# Side-chain substitutions in a nanobody against Actin-binding Rho-activating protein

The site considered here on Actin-binding Rho-activating protein poses a problem of mixed chemistry. Acidic and basic side chains lie among aromatic rings and exposed backbone, so a binder must accommodate both charges while fitting closely enough to pack and form hydrogen bonds.

Target sequence: MRGKDAHAHIGKEMEELCLVIRNTGKKEQDGQVRITFKQLFDRYVTISNKLVGVLLRARKYGLVDFEGEMLWQGKDDSVVITLFEDKDYPGIS

Starting nanobody: QVQLVETGGGLVQPGGSLRLSCTASGFNVSIRRMTWYRQAPGKQRELVAVISGDESFINYTDSVRGRFTISRDNTKNMVYLQMNSLKPEDTAVYYCNVGGSKSWGQGTQVTVSS

In silico complex, binder last:
Amino acid sequence: MRGKDAHAHIGKEMEELCLVIRNTGKKEQDGQVRITFKQLFDRYVTISNKLVGVLLRARKYGLVDFEGEMLWQGKDDSVVITLFEDKDYPGIS
Amino acid sequence: QVQLVETGGGLVQPGGSLRLSCTASGFNVSIRRMTWYRQAPGKQRELVAVISGDESFINYTDSVRGRFTISRDNTKNMVYLQMNSLKPEDTAVYYCNVGGSKSWGQGTQVTVSS
Repeated sequence: MRGKDAHAHIGKEMEELCLVIRNTGKKEQDGQVRITFKQLFDRYVTISNKLVGVLLRARKYGLVDFEGEMLWQGKDDSVVITLFEDKDYPGIS
Repeated sequence: QVQLVETGGGLVQPGGSLRLSCTASGFNVSIRRMTWYRQAPGKQRELVAVISGDESFINYTDSVRGRFTISRDNTKNMVYLQMNSLKPEDTAVYYCNVGGSKSWGQGTQVTVSS
């Protein structure tokens, strides 16, 4: 099974995550949107308590990226989360 | 910390093949989005291929689709780019990248010429 075919639909939780990151984070010169874990967590506190679980799935799917095996409130507040703007290849020139 | 080293480039005739390798240290490639980019002289760096951590998302820029294949070997913590049916337009320095990192290695030169 090709990865593109298996990744044809993402759940509403990942779609919502991408929208929140896009609307709250900063679009940088490489076309990608970046936000710290603290900024995202603070925005998500009134939305859902499942943010970390959704982030981990979105990273495996390739929608976002961040360093570390896990994200812990406090300890990882400064970790930067990158959203890839995926009109085919976000960040191309 | 995080280090990526590209190898496997060289001089090849049109229609030939090369396999590029990206050796990663300081992180686990199996959970991260990995990307090959290339940069020809005088041009901006362009995305070539991407593979997600769970391989559910694999994609290519249109000019290489059907000719190049991105893959990984998690036991060796490596990512590959198999390049077939090479054309002079593929001549560039090729880089691998983890996530959206702004840190770049030296890359590996691919030259396609008669």

Numbering is sequential along each chain, not by an antibody scheme. All structures and outcomes here come from computation, not from an assay. Each variant is built on and compared with the incumbent, the best design so far.

## Variant 1: S56Y and N59K

Carrying S56Y and N59K in CDR2, the predicted complex appears more stable than the starting one. K59 trades packing on target Y89 for packing and a salt bridge with target D88. Y56 loses serine's hydrogen bond to target H7 and finds no steady partner.

The pose also shifts: CDR1 gains packing on target D65, F66 and E69, while CDR2 loses backbone hydrogen bonds to target K60. Neither substitution can be credited alone, and both carry forward.

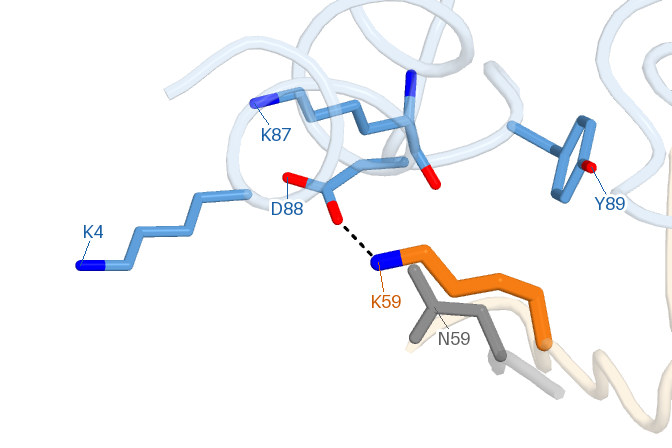
N59K beside target K87, D88 and Y89, with the old side chain gray, the new one orange and target residues blue. In every panel, a dashed line is a polar contact in that particular model; some don't hold up in repeat predictions, and the text doesn't count them.

## Variant 2: S52M and G99R

For the variant with S52M in CDR2 and G99R in CDR3, predicted binding deteriorates sharply. Binder S52 only grazes target K60 and G62, as G99 does target D65, T82 and F84. With the larger residues, no reliable pose emerges. Crowding at either position is plausible, and the incumbent stays.

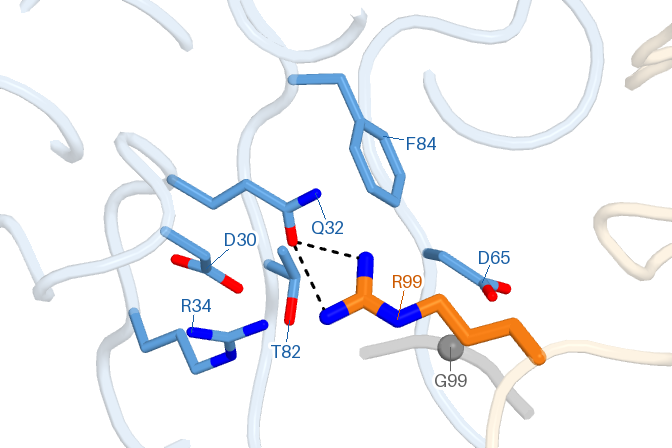
G99R with target R34, D65, T82 and F84.

## Variant 3: K59T

Against the incumbent, K59T in CDR2 likely ties on predicted binding. Threonine is short and uncharged, and gives up both the packing and the salt bridge with target D88. That ion pair therefore seems to contribute little, as is common where water competes for the charges. K59 is retained.

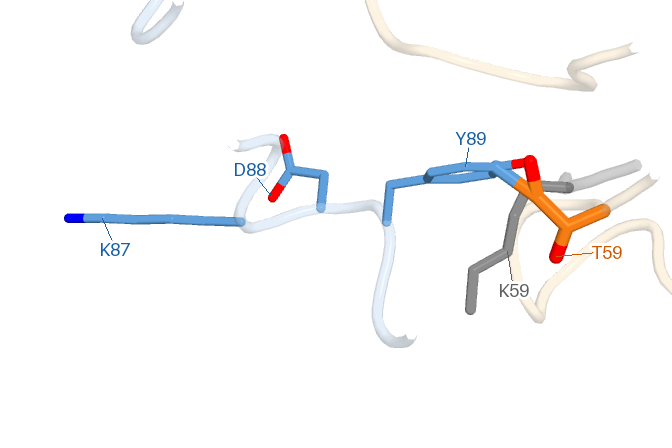
K59T near target K87, D88 and Y89.

## Variant 4: R33K

Carrying R33K in CDR1, the modelled complex appears far less stable than the incumbent. Binder R33 packs on target D65, F84 and Y89, hydrogen-bonds to Y89, and uses its backbone to bond to D65. Lysine keeps the backbone bond and aromatic packing, but loses the Y89 hydrogen bond and D65 packing. Binder K59 also loses its salt bridge.

Since the charge is unchanged, arginine's flat guanidinium group, with its reach and multiple donors, probably matters. R33 stays.

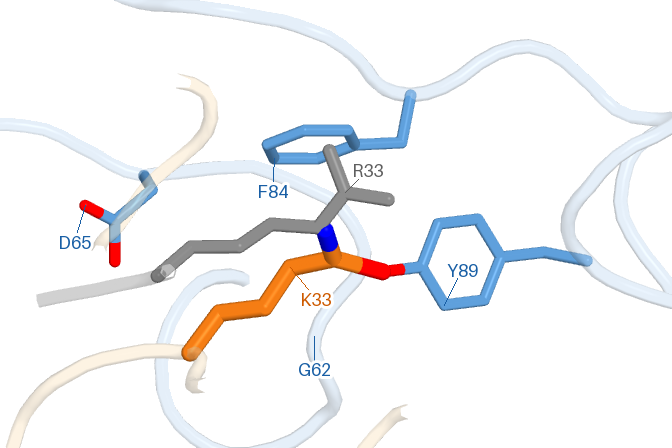
R33K among target G62, D65, F84 and Y89.

## Variant 5: D54E and G100E

With D54E in CDR2 and G100E in CDR3, binding probably deteriorates in the prediction. The longer E54 forms a salt bridge with target K60, which aspartate scarcely reaches. E100 packs on target F84 but loses glycine's backbone hydrogen bond to target R34, and binder K102 loses its salt bridge with target E28. The disturbance in CDR3 may outweigh the new ion pair. Neither substitution is kept.

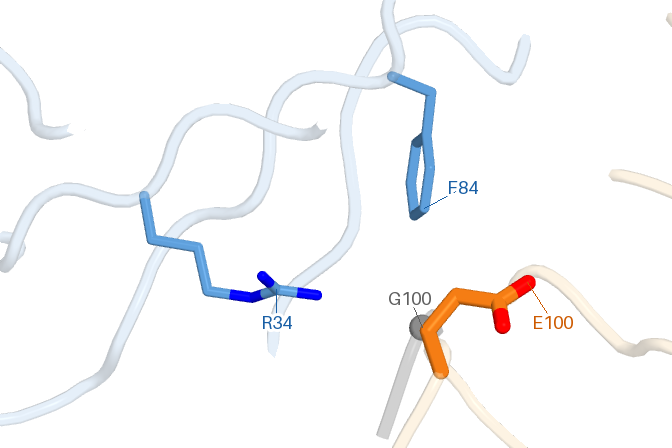
G100E beside target R34 and F84.

## Variant 6: V50I and G100R

Against the incumbent, V50I in CDR2 with G100R in CDR3 likely loses on predicted binding. Position 50 remains marginal, brushing target I92 instead of Y89. R100 hydrogen-bonds to target Y89, but the backbone bond to target R34 disappears again.

In the shifted pose, binder R32 gains a salt bridge with target E67, while CDR1 lets go of target F66 and E69. The new polar contacts apparently fail to compensate, and the incumbent stands.

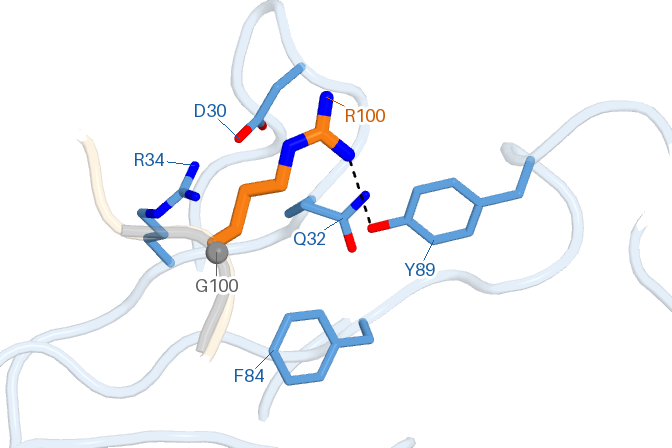
G100R with target R34, F84 and Y89, the old binder laid onto the new pose.

## Variant 7: R33W

Carrying R33W in CDR1, the computed complex appears much less stable than the incumbent. No dependable pose replaces arginine's contacts with target D65, F84 and Y89. Tryptophan offers a flat surface, but its rigid, neutral ring probably cannot reproduce arginine's reach and hydrogen bonding. It is set aside.

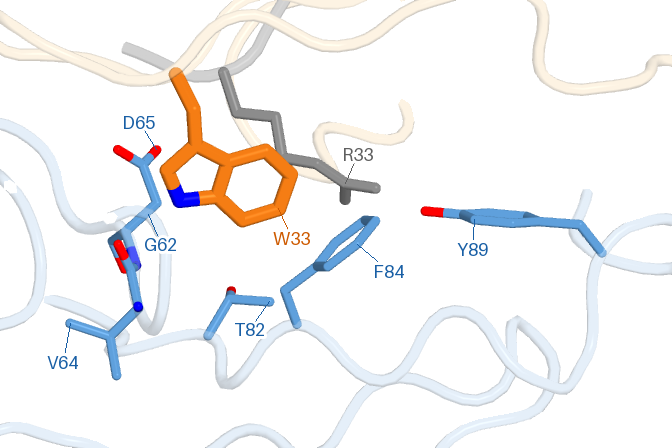
R33W with target G62, D65, F84 and Y89.

## Variant 8: R32P and K59R

For the variant with R32P in CDR1 and K59R in CDR2, predicted binding deteriorates severely. Although close to the like charge of target R59, binder R32 forms a salt bridge with target D65, hydrogen-bonds to the F66 backbone and packs along D65 to E67.

The variant has no trustworthy pose and is dropped. Proline removes those side-chain donors and constrains the loop, making it the likelier cause, though K59R is not tested alone.

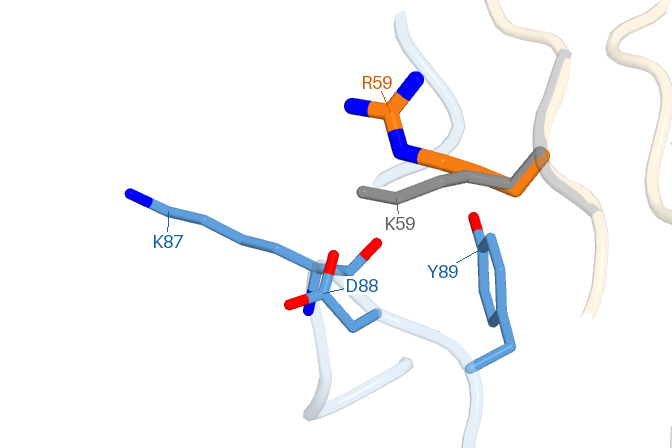
K59R near target K87, D88 and Y89, the variant laid onto the earlier design's pose.

## Variant 9: R32N and R33M

Against the incumbent, R32N with R33M likely loses heavily on predicted binding. Both CDR1 arginines normally contact target D65, and without them the pose is unresolved. Asparagine offers polarity without length, methionine length without hydrogen-bond donors, and neither supplies charge. Their separate effects are unknown, and both arginines remain.

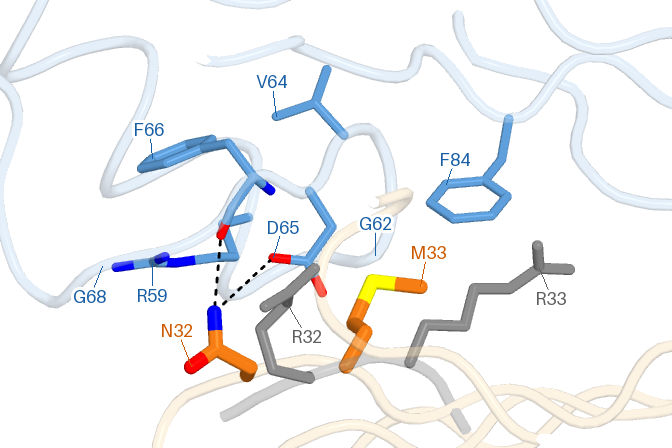
R32N and R33M with target R59, D65, F66 and F84.

## Variant 10: R33T

Carrying R33T in CDR1, the predicted complex appears far less stable than the incumbent. Threonine preserves the backbone bond to target D65 and packing on D65 and F84, but no longer reaches target Y89. The pose shifts, breaking binder K59's salt bridge and bringing binder D62 near the like-charged target D88. The backbone bond alone seems insufficient, so R33 stays.

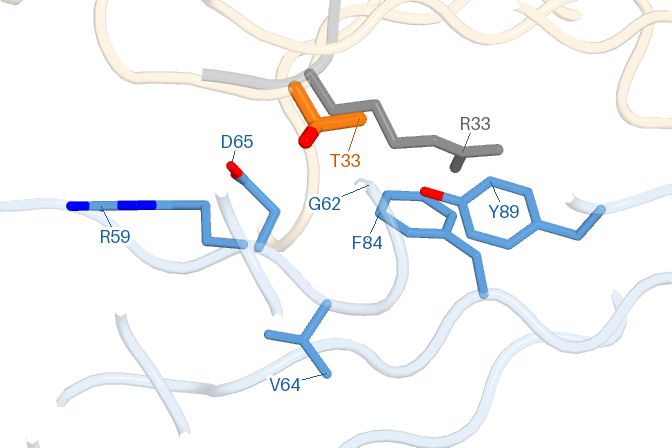
R33T among target D65, F84 and Y89.

## Variant 11: R33N and E55Q

With R33N in CDR1 and E55Q in CDR2, predicted binding deteriorates greatly. N33 holds target D65 and bonds to the target V64 backbone, but abandons F84 and Y89. Q55 loses glutamate's packing on target K60, and another shift places binder D62 near target D88. The result fits the other losses at position 33, although E55Q may contribute. Neither carries forward.

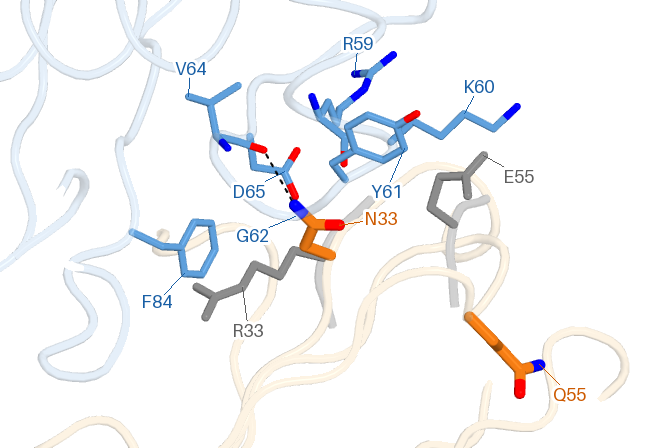
R33N and E55Q with target K60, V64, D65 and F84.

## Variant 12: D54N and G100I

Against the incumbent, D54N in CDR2 with G100I in CDR3 likely loses on predicted binding. N54 gains a backbone hydrogen bond with target K60 and packs on target Y61. I100 packs on target F66 and E67, which binder R32 stops packing against as the pose shifts.

Every replacement of binder G100 loses the backbone bond to target R34, suggesting that glycine's small size or flexibility suits this spot. Each comes with a second substitution, however, so this remains an inference. The incumbent is unchanged.

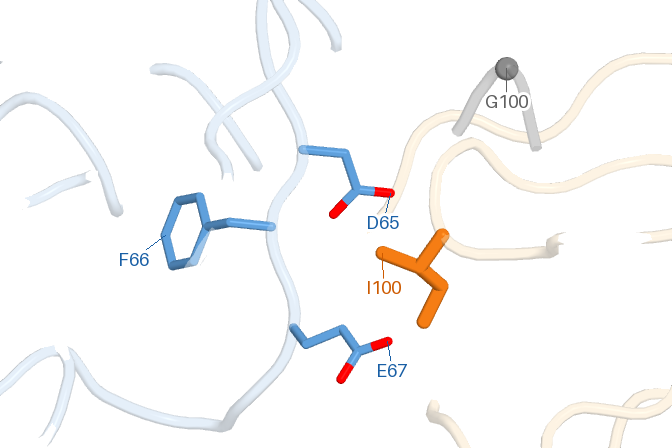
G100I beside target D65, F66 and E67, the old binder laid onto the new pose.

## Variant 13: R32I and G99R

Carrying R32I in CDR1 and G99R in CDR3, the modelled complex appears much less stable than the incumbent. Isoleucine cannot form arginine's salt bridge with target D65, and R99 adds bulk where glycine lies near target T82 and F84. With no credible pose to inspect, either could be responsible. Both are discarded.

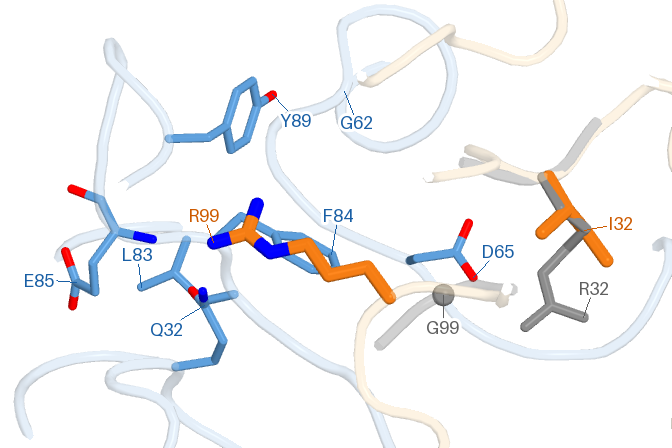
G99R and R32I with target D65, F84 and Y89, the variant laid onto the earlier design's pose.

## Variant 14: G53A

For the G53A variant in CDR2, predicted binding probably improves. Glycine hardly touches target R59 and K60, whereas alanine packs on K60. Neighbouring binder D54 gains a backbone hydrogen bond with K60 and packing on target Y61, although CDR1 loses some packing on target D65 and F66.

The added methyl group may both fill a small gap and steady the loop against the target helix. This variant becomes the incumbent.

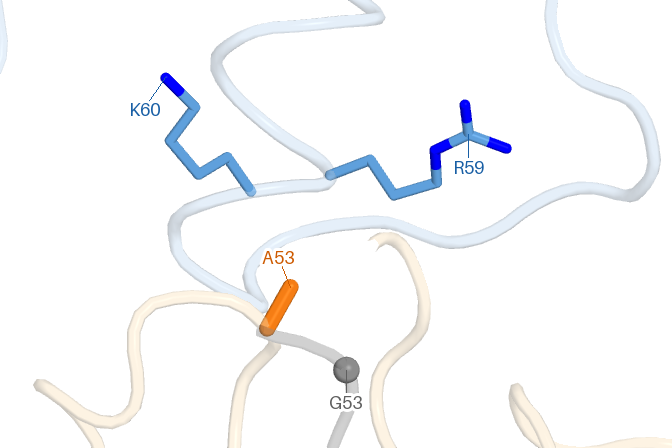
G53A beside target R59 and K60.

## Variant 15: R33K

Against the new incumbent, R33K in CDR1 likely loses by a wide margin on predicted binding. Here R33 forms a salt bridge with target D86, hydrogen-bonds to the target G62 backbone, and keeps its own backbone bond to target D65. Lysine retains only packing on target G62 and F84. Arginine's partners have changed, yet charge alone again seems inadequate, and R33 stays.

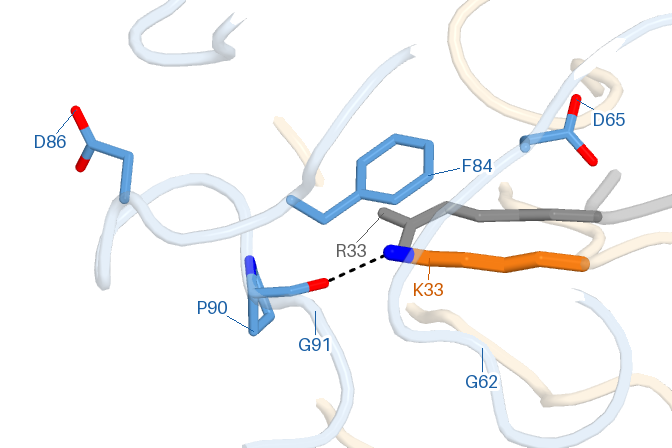
R33K among target G62, D65, F84 and D86.

## Variant 16: D54N and K59N

Carrying D54N and K59N in CDR2, the predicted complex appears more stable than the incumbent. N54 preserves aspartate's contacts with target K60 and Y61. N59, the starting residue restored, hydrogen-bonds to target D88, which lysine now only skims. Binder S52 and Y56 gain packing on target Y61, and A53 gains a backbone bond with K60.

CDR2 seems to seat more closely, though neither substitution is isolated. D54N also occurs in a losing variant, so its value may depend on context. Both are kept.

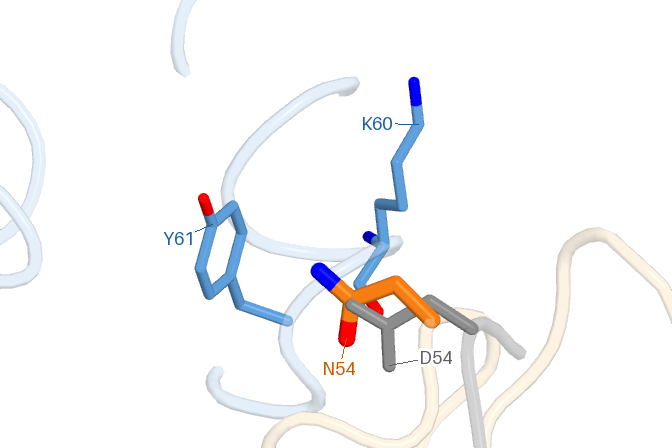
D54N beside target K60 and Y61.

## The resulting design

Variant 16 is the best overall, with a confidently modelled interface and predicted binding far better than the start. Its net changes are G53A, D54N and S56Y. Binder Y56, at first without steady contacts, now packs on target I10, Y61, Y89 and P90.

Final sequence: QVQLVETGGGLVQPGGSLRLSCTASGFNVSIRRMTWYRQAPGKQRELVAVISANEYFINYTDSVRGRFTISRDNTKNMVYLQMNSLKPEDTAVYYCNVGGSKSWGQGTQVTVSS

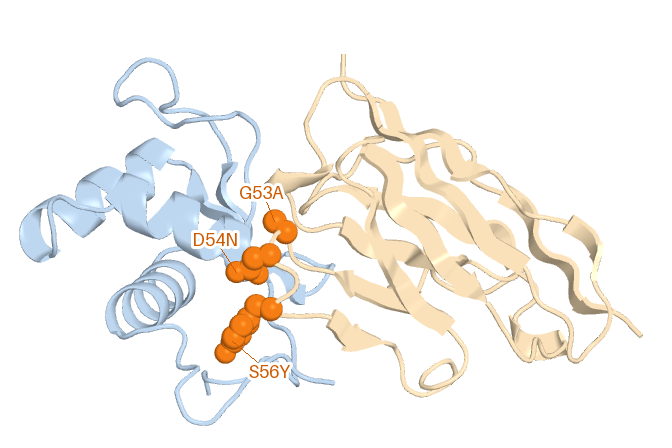
The final complex, with the target pale blue, the binder pale orange and side chains that differ from the start as orange spheres.

## What this target wants from a binder

The predictions most clearly favor arginine at binder position 33, packing on target F84 while bonding to G62, D65 and D86. Even lysine is a poor replacement. They also favor R32 against target D65 and F66, though that evidence comes only from paired substitutions.

In CDR2, they favor alanine at 53 against target K60. The best model pairs it with asparagine at 54 and aromatic residues at 56 and 57 around target Y89 and P90. Position 59 seems not to need a charge.

In CDR3, the predictions favor keeping glycine at 99 and 100, preserving the backbone bond to target R34 and binder K102's salt bridge with target E28. Avoid adding bulk at those glycines, replacing the CDR1 arginines, or pursuing a new salt bridge at the expense of backbone fit.